A minibinder against a Helicobacter GmrSD domain protein

The starting design is a 69-residue, three-helix minibinder lying across a largely helical face of its target, a GmrSD restriction endonucleases C-terminal domain-containing protein from Helicobacter.

Target sequence: MCNKLKTLWDNGDNKRANLILFWIELFRRSKEQNTRDIVELADVYSLEHLMPQSWEENWHQYANNDDEARKLIYQIGNMTILKGSLNSSLKNKDWETKLNGDGKLKNHIKKSADLIVNRELLDKKAWNKDEIEKRTKILSDNFLEIWSIK

Starting binder sequence: MLMISAKELIKLYKKTGNQSFKEQAENLAELMSEYIKILEKEAPTSPDAAALLKLVQEAYAYIKRELAQ

The two are predicted to dock like this:
């Protein structure tokens, strides 16, 4: 397995993160034996940072400083793709609001749960360092498997 | 798995006509071309790299051909 493949998403390119997450979704769908619950893919997805870039107001308990926060925020495991336009951005909302909405957010994670990459988030009661790092490993393993010759 | 993923993306583009899926396929091909350069350097000394190079080249060619239509 080529280590340079991993550096392709480490460059912080939102376009590449969106592409990688969409491709992992396609890969997971191709392996899903029960496809009855999988809705057809929408034509537009936008990238979302689960722990937000503006983390300090609602997420301060998870990082002591900007350096620590950046090591979490920009991992692929802290990213997902959501339906809809940037006007529906979840911004710096807390985890519960990002997951379930607040009554007026139309593009919360539960609304995009037709994506397998989002469905796995629905049972998470908190979104902390441990969850980010676990998801980063899972998504990285999925991505490397796509490039596998096996 | 690489060719399967490439085929699904092209299928989505042709089914919908959505330029967003065309752009995703072009971005995927660009990623493949970067990886091909890496694999070409490794292939002379690594049978695994040579096999993977062939797979990536086939997927790249498939995407380029389908988008040219």

Binder helices 1 and 2 cover the target's L19, F22 and W23, while helix 3 meets its W147 and I149. Salt bridges join binder K15 to target E40 and binder E34 to target R16. All structures and outcomes here are computed predictions, untested by experiment. Each variant is made from and compared with the current lead, initially this design.

1. When E34Q is applied, binding is predicted to weaken. E34, on binder helix 2, pairs with target R16. Glutamine has nearly the same shape but no charge, and the variant has no reliable placement on the target, which suggests that the charge itself matters. The starting design remains the current lead.

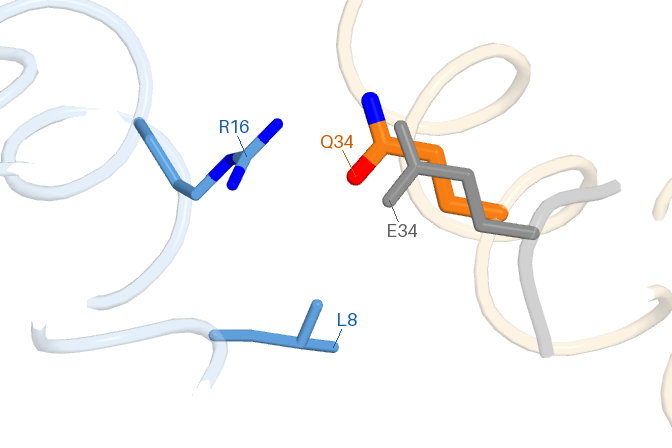
E34Q near target L8 and R16, with the old side chain in gray, the new one in orange and target residues in blue. Each close-up shows one of several predicted models, with close polar atoms joined by dashes; the text follows the consensus of the predictions, so the two can differ.

2. Introduced together, Q24R and I38V lower the predicted affinity. On binder helix 2, Q24 rests against target L19 and F22, and I38 against target K4. Arginine may be awkward beside that hydrophobic pair, and valine has less reach than isoleucine, but without a convincing complex the cause stays open. Neither edit is kept.

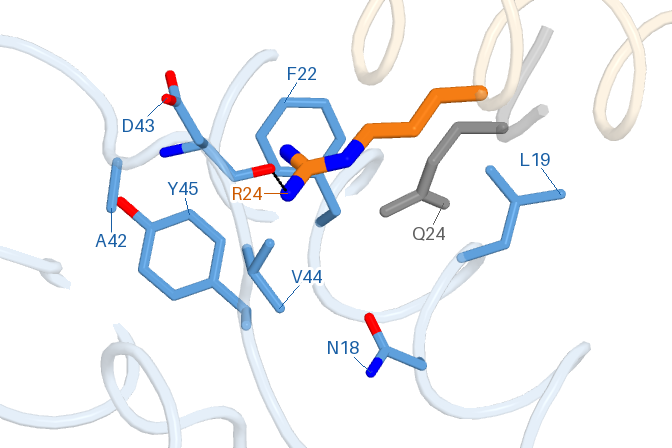
Q24R with target N18, L19, F22 and the stretch from A42 to Y45.

3. If L28Y and L52K are introduced, binding is expected to weaken. Binder L28 in helix 2 touches target W23, and binder L52 in helix 3 touches target I149. The edits bring a bulky phenol and a charge to two nonpolar contacts, and either could explain why the binding mode becomes uncertain. Both are dropped.

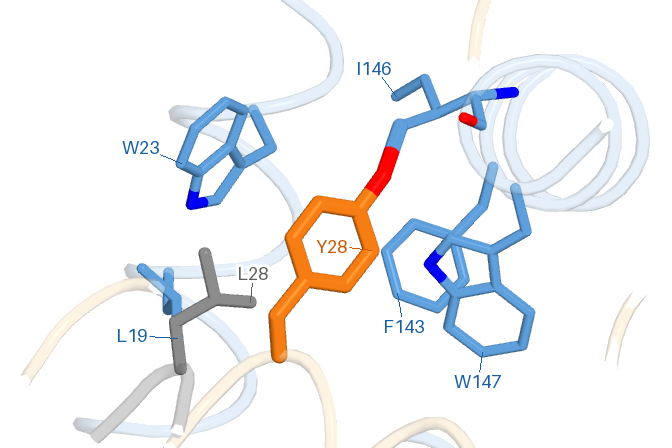
L28Y among target L19, W23, F143, I146 and W147.

4. The I38S and L52E variant is classed as reducing predicted affinity, and is set aside. It has no dependable bound arrangement, so only the old contacts offer a guide. Serine probably gives up the packing against target K4, while glutamate is a poor chemical partner for target I149.

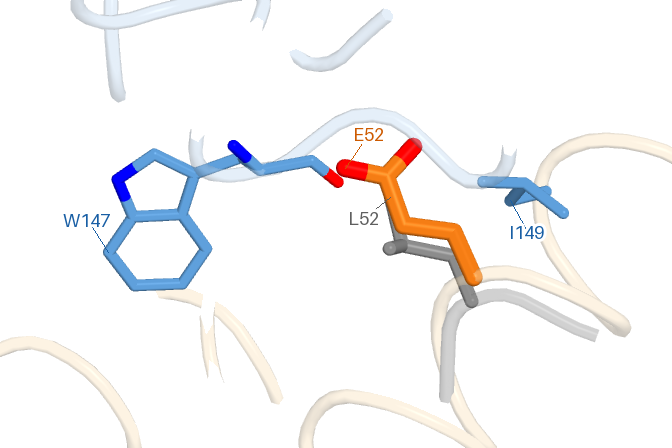
L52E beside target W147 and I149.

5. With K15R applied, predicted binding stays about the same. Lysine and arginine at this helix 1 position both form a salt bridge to E40 in a target loop. Either positive group apparently serves, and the current lead keeps its lysine.

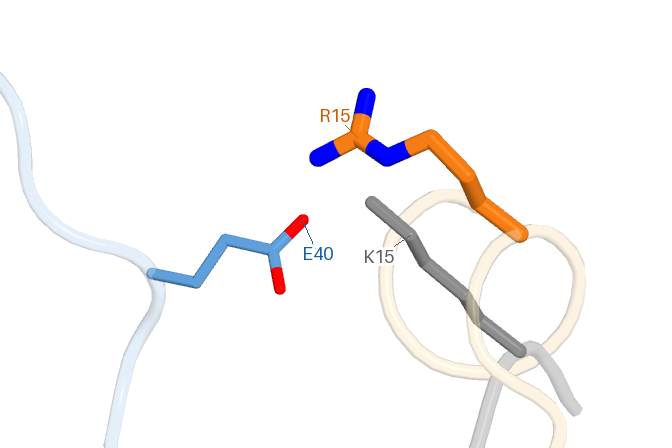
K15R beside target E40.

6. Placed in the binder, L9W and V56Y compromise the computed affinity. Binder L9 in helix 1 fits against target F22 and L26, and binder V56 in helix 3 against target W147. Large rings could crowd either site, though the variant's position is too uncertain to tell. The current lead stands.

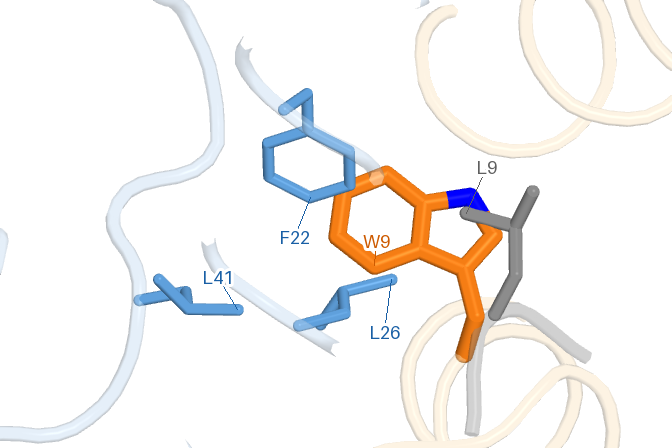
L9W, laid onto the earlier design's pose, with target F22, L26 and L41.

7. If L28N is introduced alone, binding is predicted to weaken. Asparagine is close to leucine in size, but it offers target W23 a polar amide in place of hydrocarbon, and the binder no longer settles into a clear position. The likely need here is a hydrophobic side chain, and leucine stays.

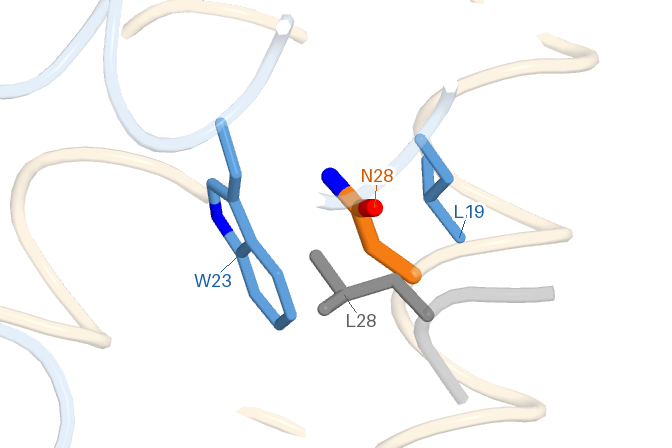
L28N near target L19 and W23.

8. S20Y proves strongly affinity-enhancing in the prediction. Binder S20, early in helix 2, hydrogen-bonds to the backbone of target D43. Tyrosine trades that for a hydrogen bond to target N18 and lays its ring against target F22, V44 and Y45. Covering this hydrophobic patch while still making a polar contact plausibly explains the gain. Elsewhere, binder Q24 gains a hydrogen bond to target N18 and binder Y35 reaches target L8, while binder M32 leaves target W147. This variant becomes the current lead.

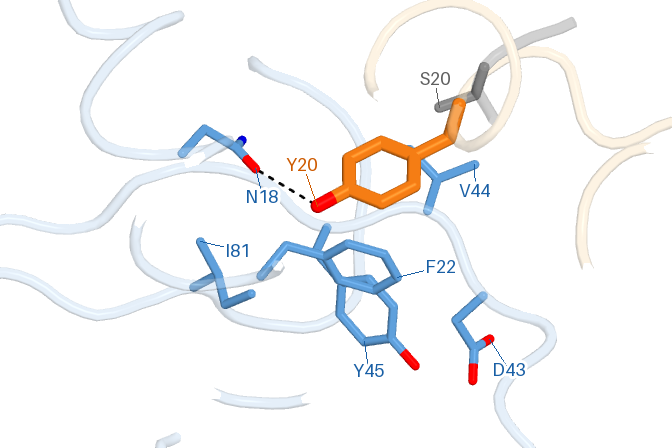
S20Y with target N18, F22, D43, V44, Y45 and I81.

9. When M1I and L2F are applied, modelled binding weakens sharply. At the binder's N-terminus, M1 spans target F27 and I146, whereas isoleucine meets only I146. Likewise binder L2 spans target W23 and W147, whereas phenylalanine meets only W147. Both replacements are hydrophobic, so shape seems to be the issue, though their effects cannot be separated. Neither is kept.

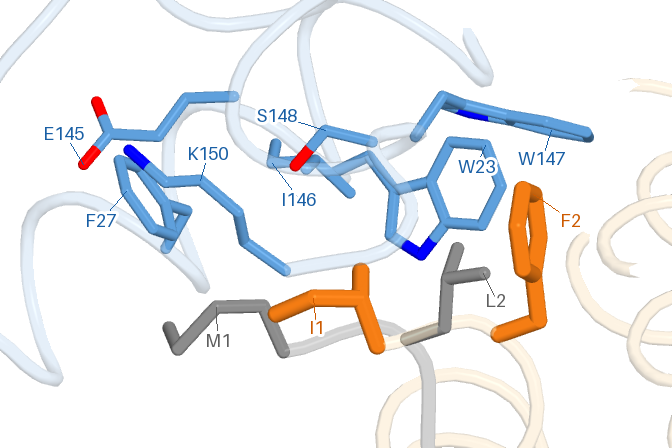
M1I and L2F with target residues including W23, F27, I146 and W147.

10. Together, Q24K and E42Y give a much lower predicted affinity and are discarded. In the current lead, binder Q24 hydrogen-bonds to both the backbone and side chain of target N18. Lysine lies along target L19 and F22 but makes neither bond. Further along helix 2, E42 only grazes target M1 and K4, and tyrosine finds no lasting partner. The lost hydrogen bonds are a plausible cause, and new contacts from binder Y35 to target L5 and F143 do not compensate.

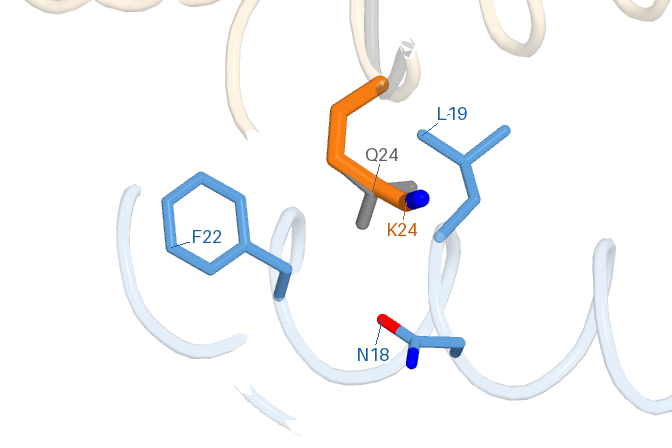
Q24K with target N18, L19 and F22.

11. If N27L and K37E are introduced into helix 2, binding is expected to weaken. Leucine keeps the asparagine's contact with target L19 and adds target K15, while binder position 37 has no stable contact either way. Binder E30 gains a salt bridge to target R16 and binder M32 regains target W147, but binder Q24 loses a hydrogen bond to target N18. These mixed changes do not clearly explain the decline. The current lead is unchanged.

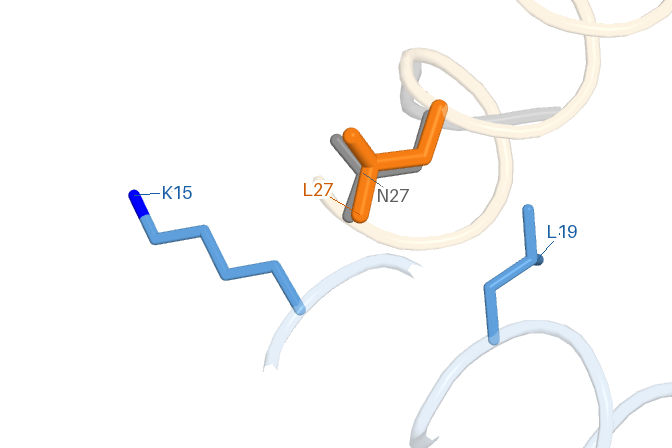
N27L beside target K15 and L19.

12. Y35L falls among the edits predicted to reduce affinity. From binder helix 2, tyrosine touches target L5, L8 and W147, and leucine retains only L5 and W147. A shorter, branched side chain may fill this site less well, so tyrosine stays in the current lead.

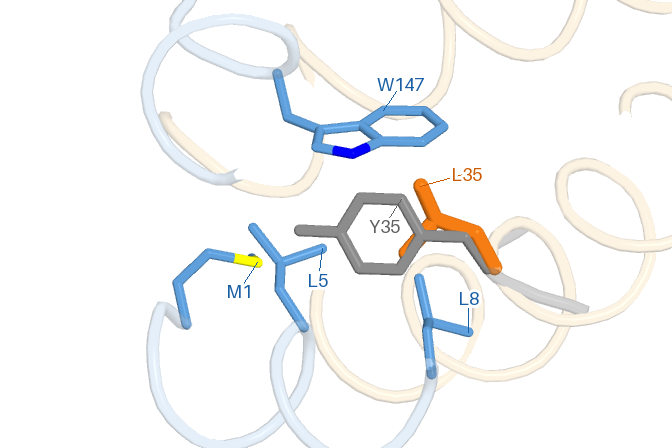
Y35L with target M1, L5, L8 and W147.

13. When Q24N and L28W are applied, predicted binding is essentially unchanged. Asparagine gives up the hydrogen bonds to target N18 but makes one to target W23. Tryptophan keeps leucine's contact with target W23 and exchanges target L19 for W147. Binder M32 also gains target W147, while binder L2 and S5 lose their packing against target W23, and binder N18 loses its bond to the backbone of target A42. Gains and losses seem to cancel, and the pair is not adopted.

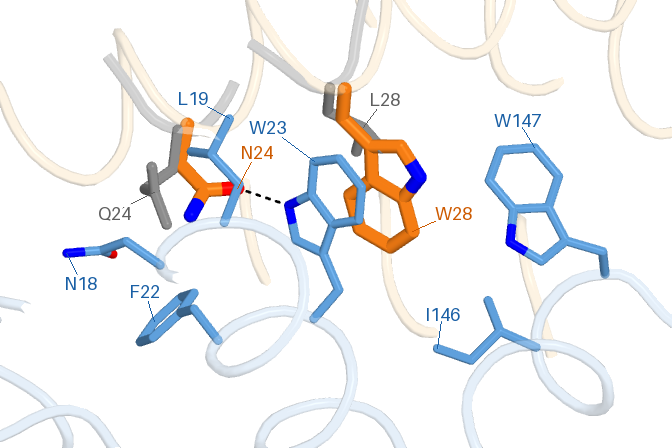
Q24N and L28W with target N18, L19, F22, W23, I146 and W147.

14. Introduced into the binder, Y35V and L52F lower the computed affinity. Valine still touches target L5, L8 and W147, and phenylalanine keeps target I149 while exchanging target M1 for L5 and W147. The contacts alone do not explain the loss, although a small valine may touch the same neighbors while covering less of them. Neither edit goes forward.

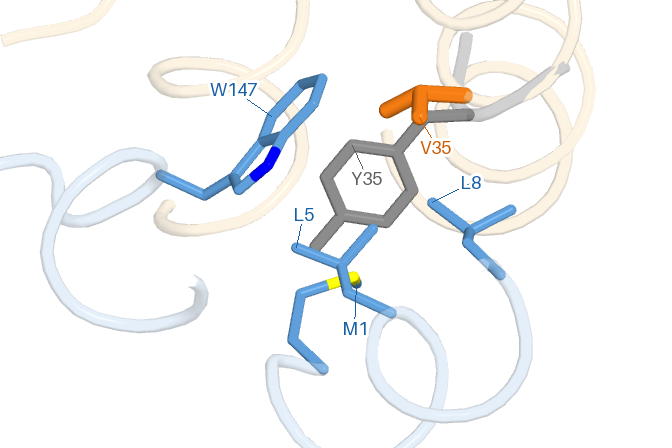
Y35V with target M1, L5, L8 and W147.

15. If M1L and S5L are introduced, binding is predicted to stay about the same. Binder position 1 keeps target F27 but lets go of I146. At binder position 5, leucine gives up serine's hydrogen bond to target W23 and spreads over target W23, L26, F27 and I146. Binder M32 also picks up target W147. The added packing may simply balance the losses, and the current lead stands.

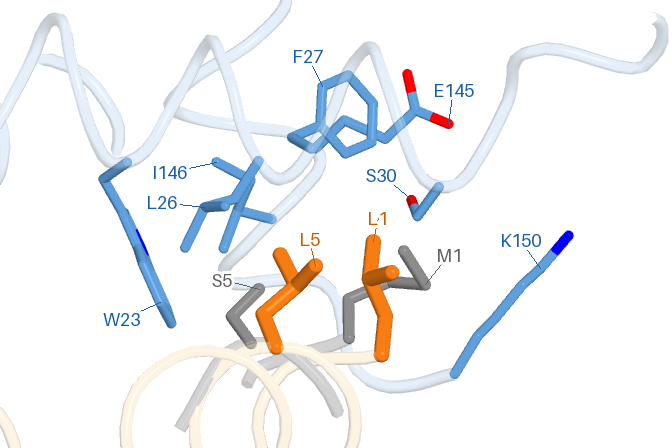
S5L and M1L with target residues including W23, L26, F27 and I146.

16. The L9V and V56L variant is classed as neutral for predicted affinity. Binder position 9 keeps target F22 but no longer reaches L26, and position 56 stays on target W147. Binder L2 loses target W147, while packing is added against target K4, E40 and I149. Modest aliphatic exchanges appear tolerable, at least in combination, but they are not carried forward.

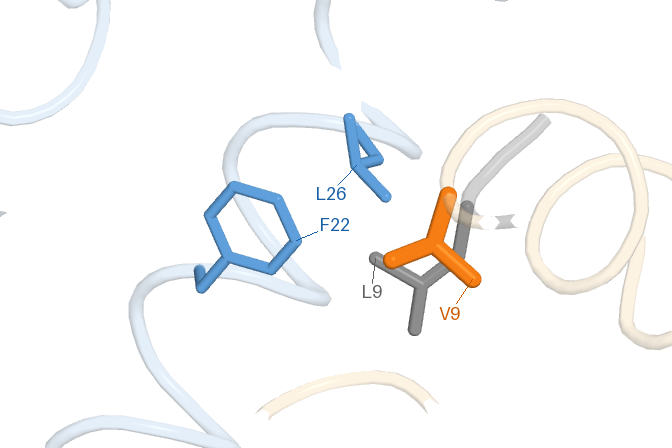
L9V beside target F22 and L26.

17. When Y20L and V56L are applied, binding is expected to weaken greatly. No trustworthy complex emerges. Leucine cannot make the tyrosine's hydrogen bond to target N18 and offers less surface to target F22, V44 and Y45. Since V56L, facing target W147, is tolerated in variant 16, the loss of binder Y20 is the likelier cause. The current lead keeps both residues.

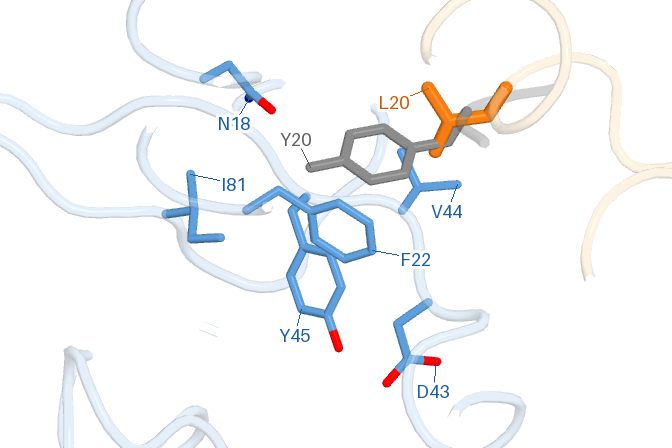
Y20L with target N18, F22, D43, V44, Y45 and I81.

18. Introduced together, K11R and L52V improve the predicted affinity. Binder K11 in helix 1 has no regular partner, whereas arginine forms a salt bridge to target E40, although binder E8 now sits close to that like charge. Valine keeps leucine's contact with target I149 and releases target M1. Binder M32 gains target W147, and binder M1 loses target I146. The salt bridge is an attractive explanation, but neither edit is tested alone. Both enter the current lead.

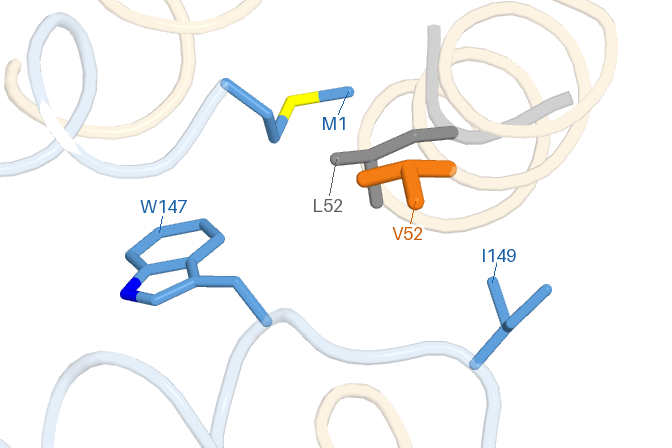
L52V with target M1, W147 and I149.

19. If L28M and Y35M are introduced, binding is predicted to improve. Binder M28 stays on target W23, as leucine does. Binder M35 keeps target L5 and W147, loses L8 and adds target M1 and K4, perhaps because a flexible, unbranched chain follows this surface better than leucine or valine. Binder M1 regains target I146, binder S5 hydrogen-bonds to target W23, and binder E42 trades a salt bridge with target K4 for a hydrogen bond to the backbone of target M1. Binder L31 and M32 both leave target W147. The gain belongs to the pair, and both edits are kept.

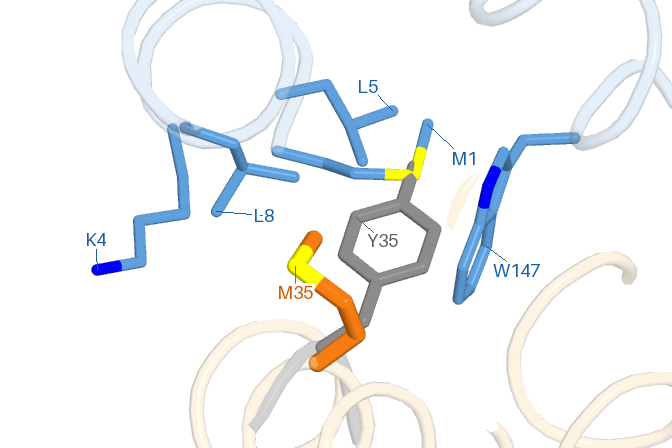
Y35M with target M1, K4, L5, L8 and W147.

The best design overall is variant 19, which carries K11R, S20Y, L28M, Y35M and L52V. It is predicted to bind far better than the starting design, and its interface is modelled with confidence.

Final binder sequence: MLMISAKELIRLYKKTGNQYFKEQAENMAELMSEMIKILEKEAPTSPDAAAVLKLVQEAYAYIKRELAQ

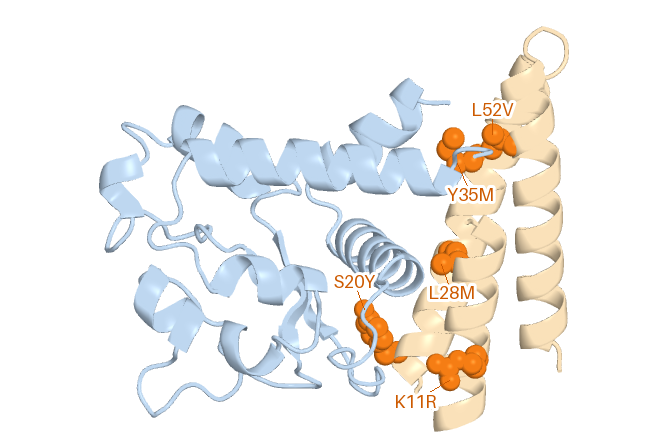
The final complex, with the target in pale blue, the binder in pale orange and side chains that differ from the start as orange spheres.

For this target, the predictions most clearly favor tyrosine at binder position 20, covering target F22, V44 and Y45 and hydrogen-bonding to target N18. Nearby, binder position 24 does best with a neutral amide that can hydrogen-bond, and both variants with a positive charge there fare worse.

Around target W23 and W147, they favor hydrophobic side chains of suitable shape: binder M1 and L2, the methionine pair at 28 and 35, and modest aliphatic residues at 52 and 56, with another at 9 against target F22. They also favor complementary charges, with binder E34 facing target R16 and basic residues at binder 11 and 15 facing target E40.

The predictions argue against neutralizing binder position 34, putting a small polar residue at 28, or using a short, branched one at 35. On the weaker evidence of paired edits, they also discourage charge at 52, smaller side chains at 38, and aromatic rings at 2, 9, 52 and 56.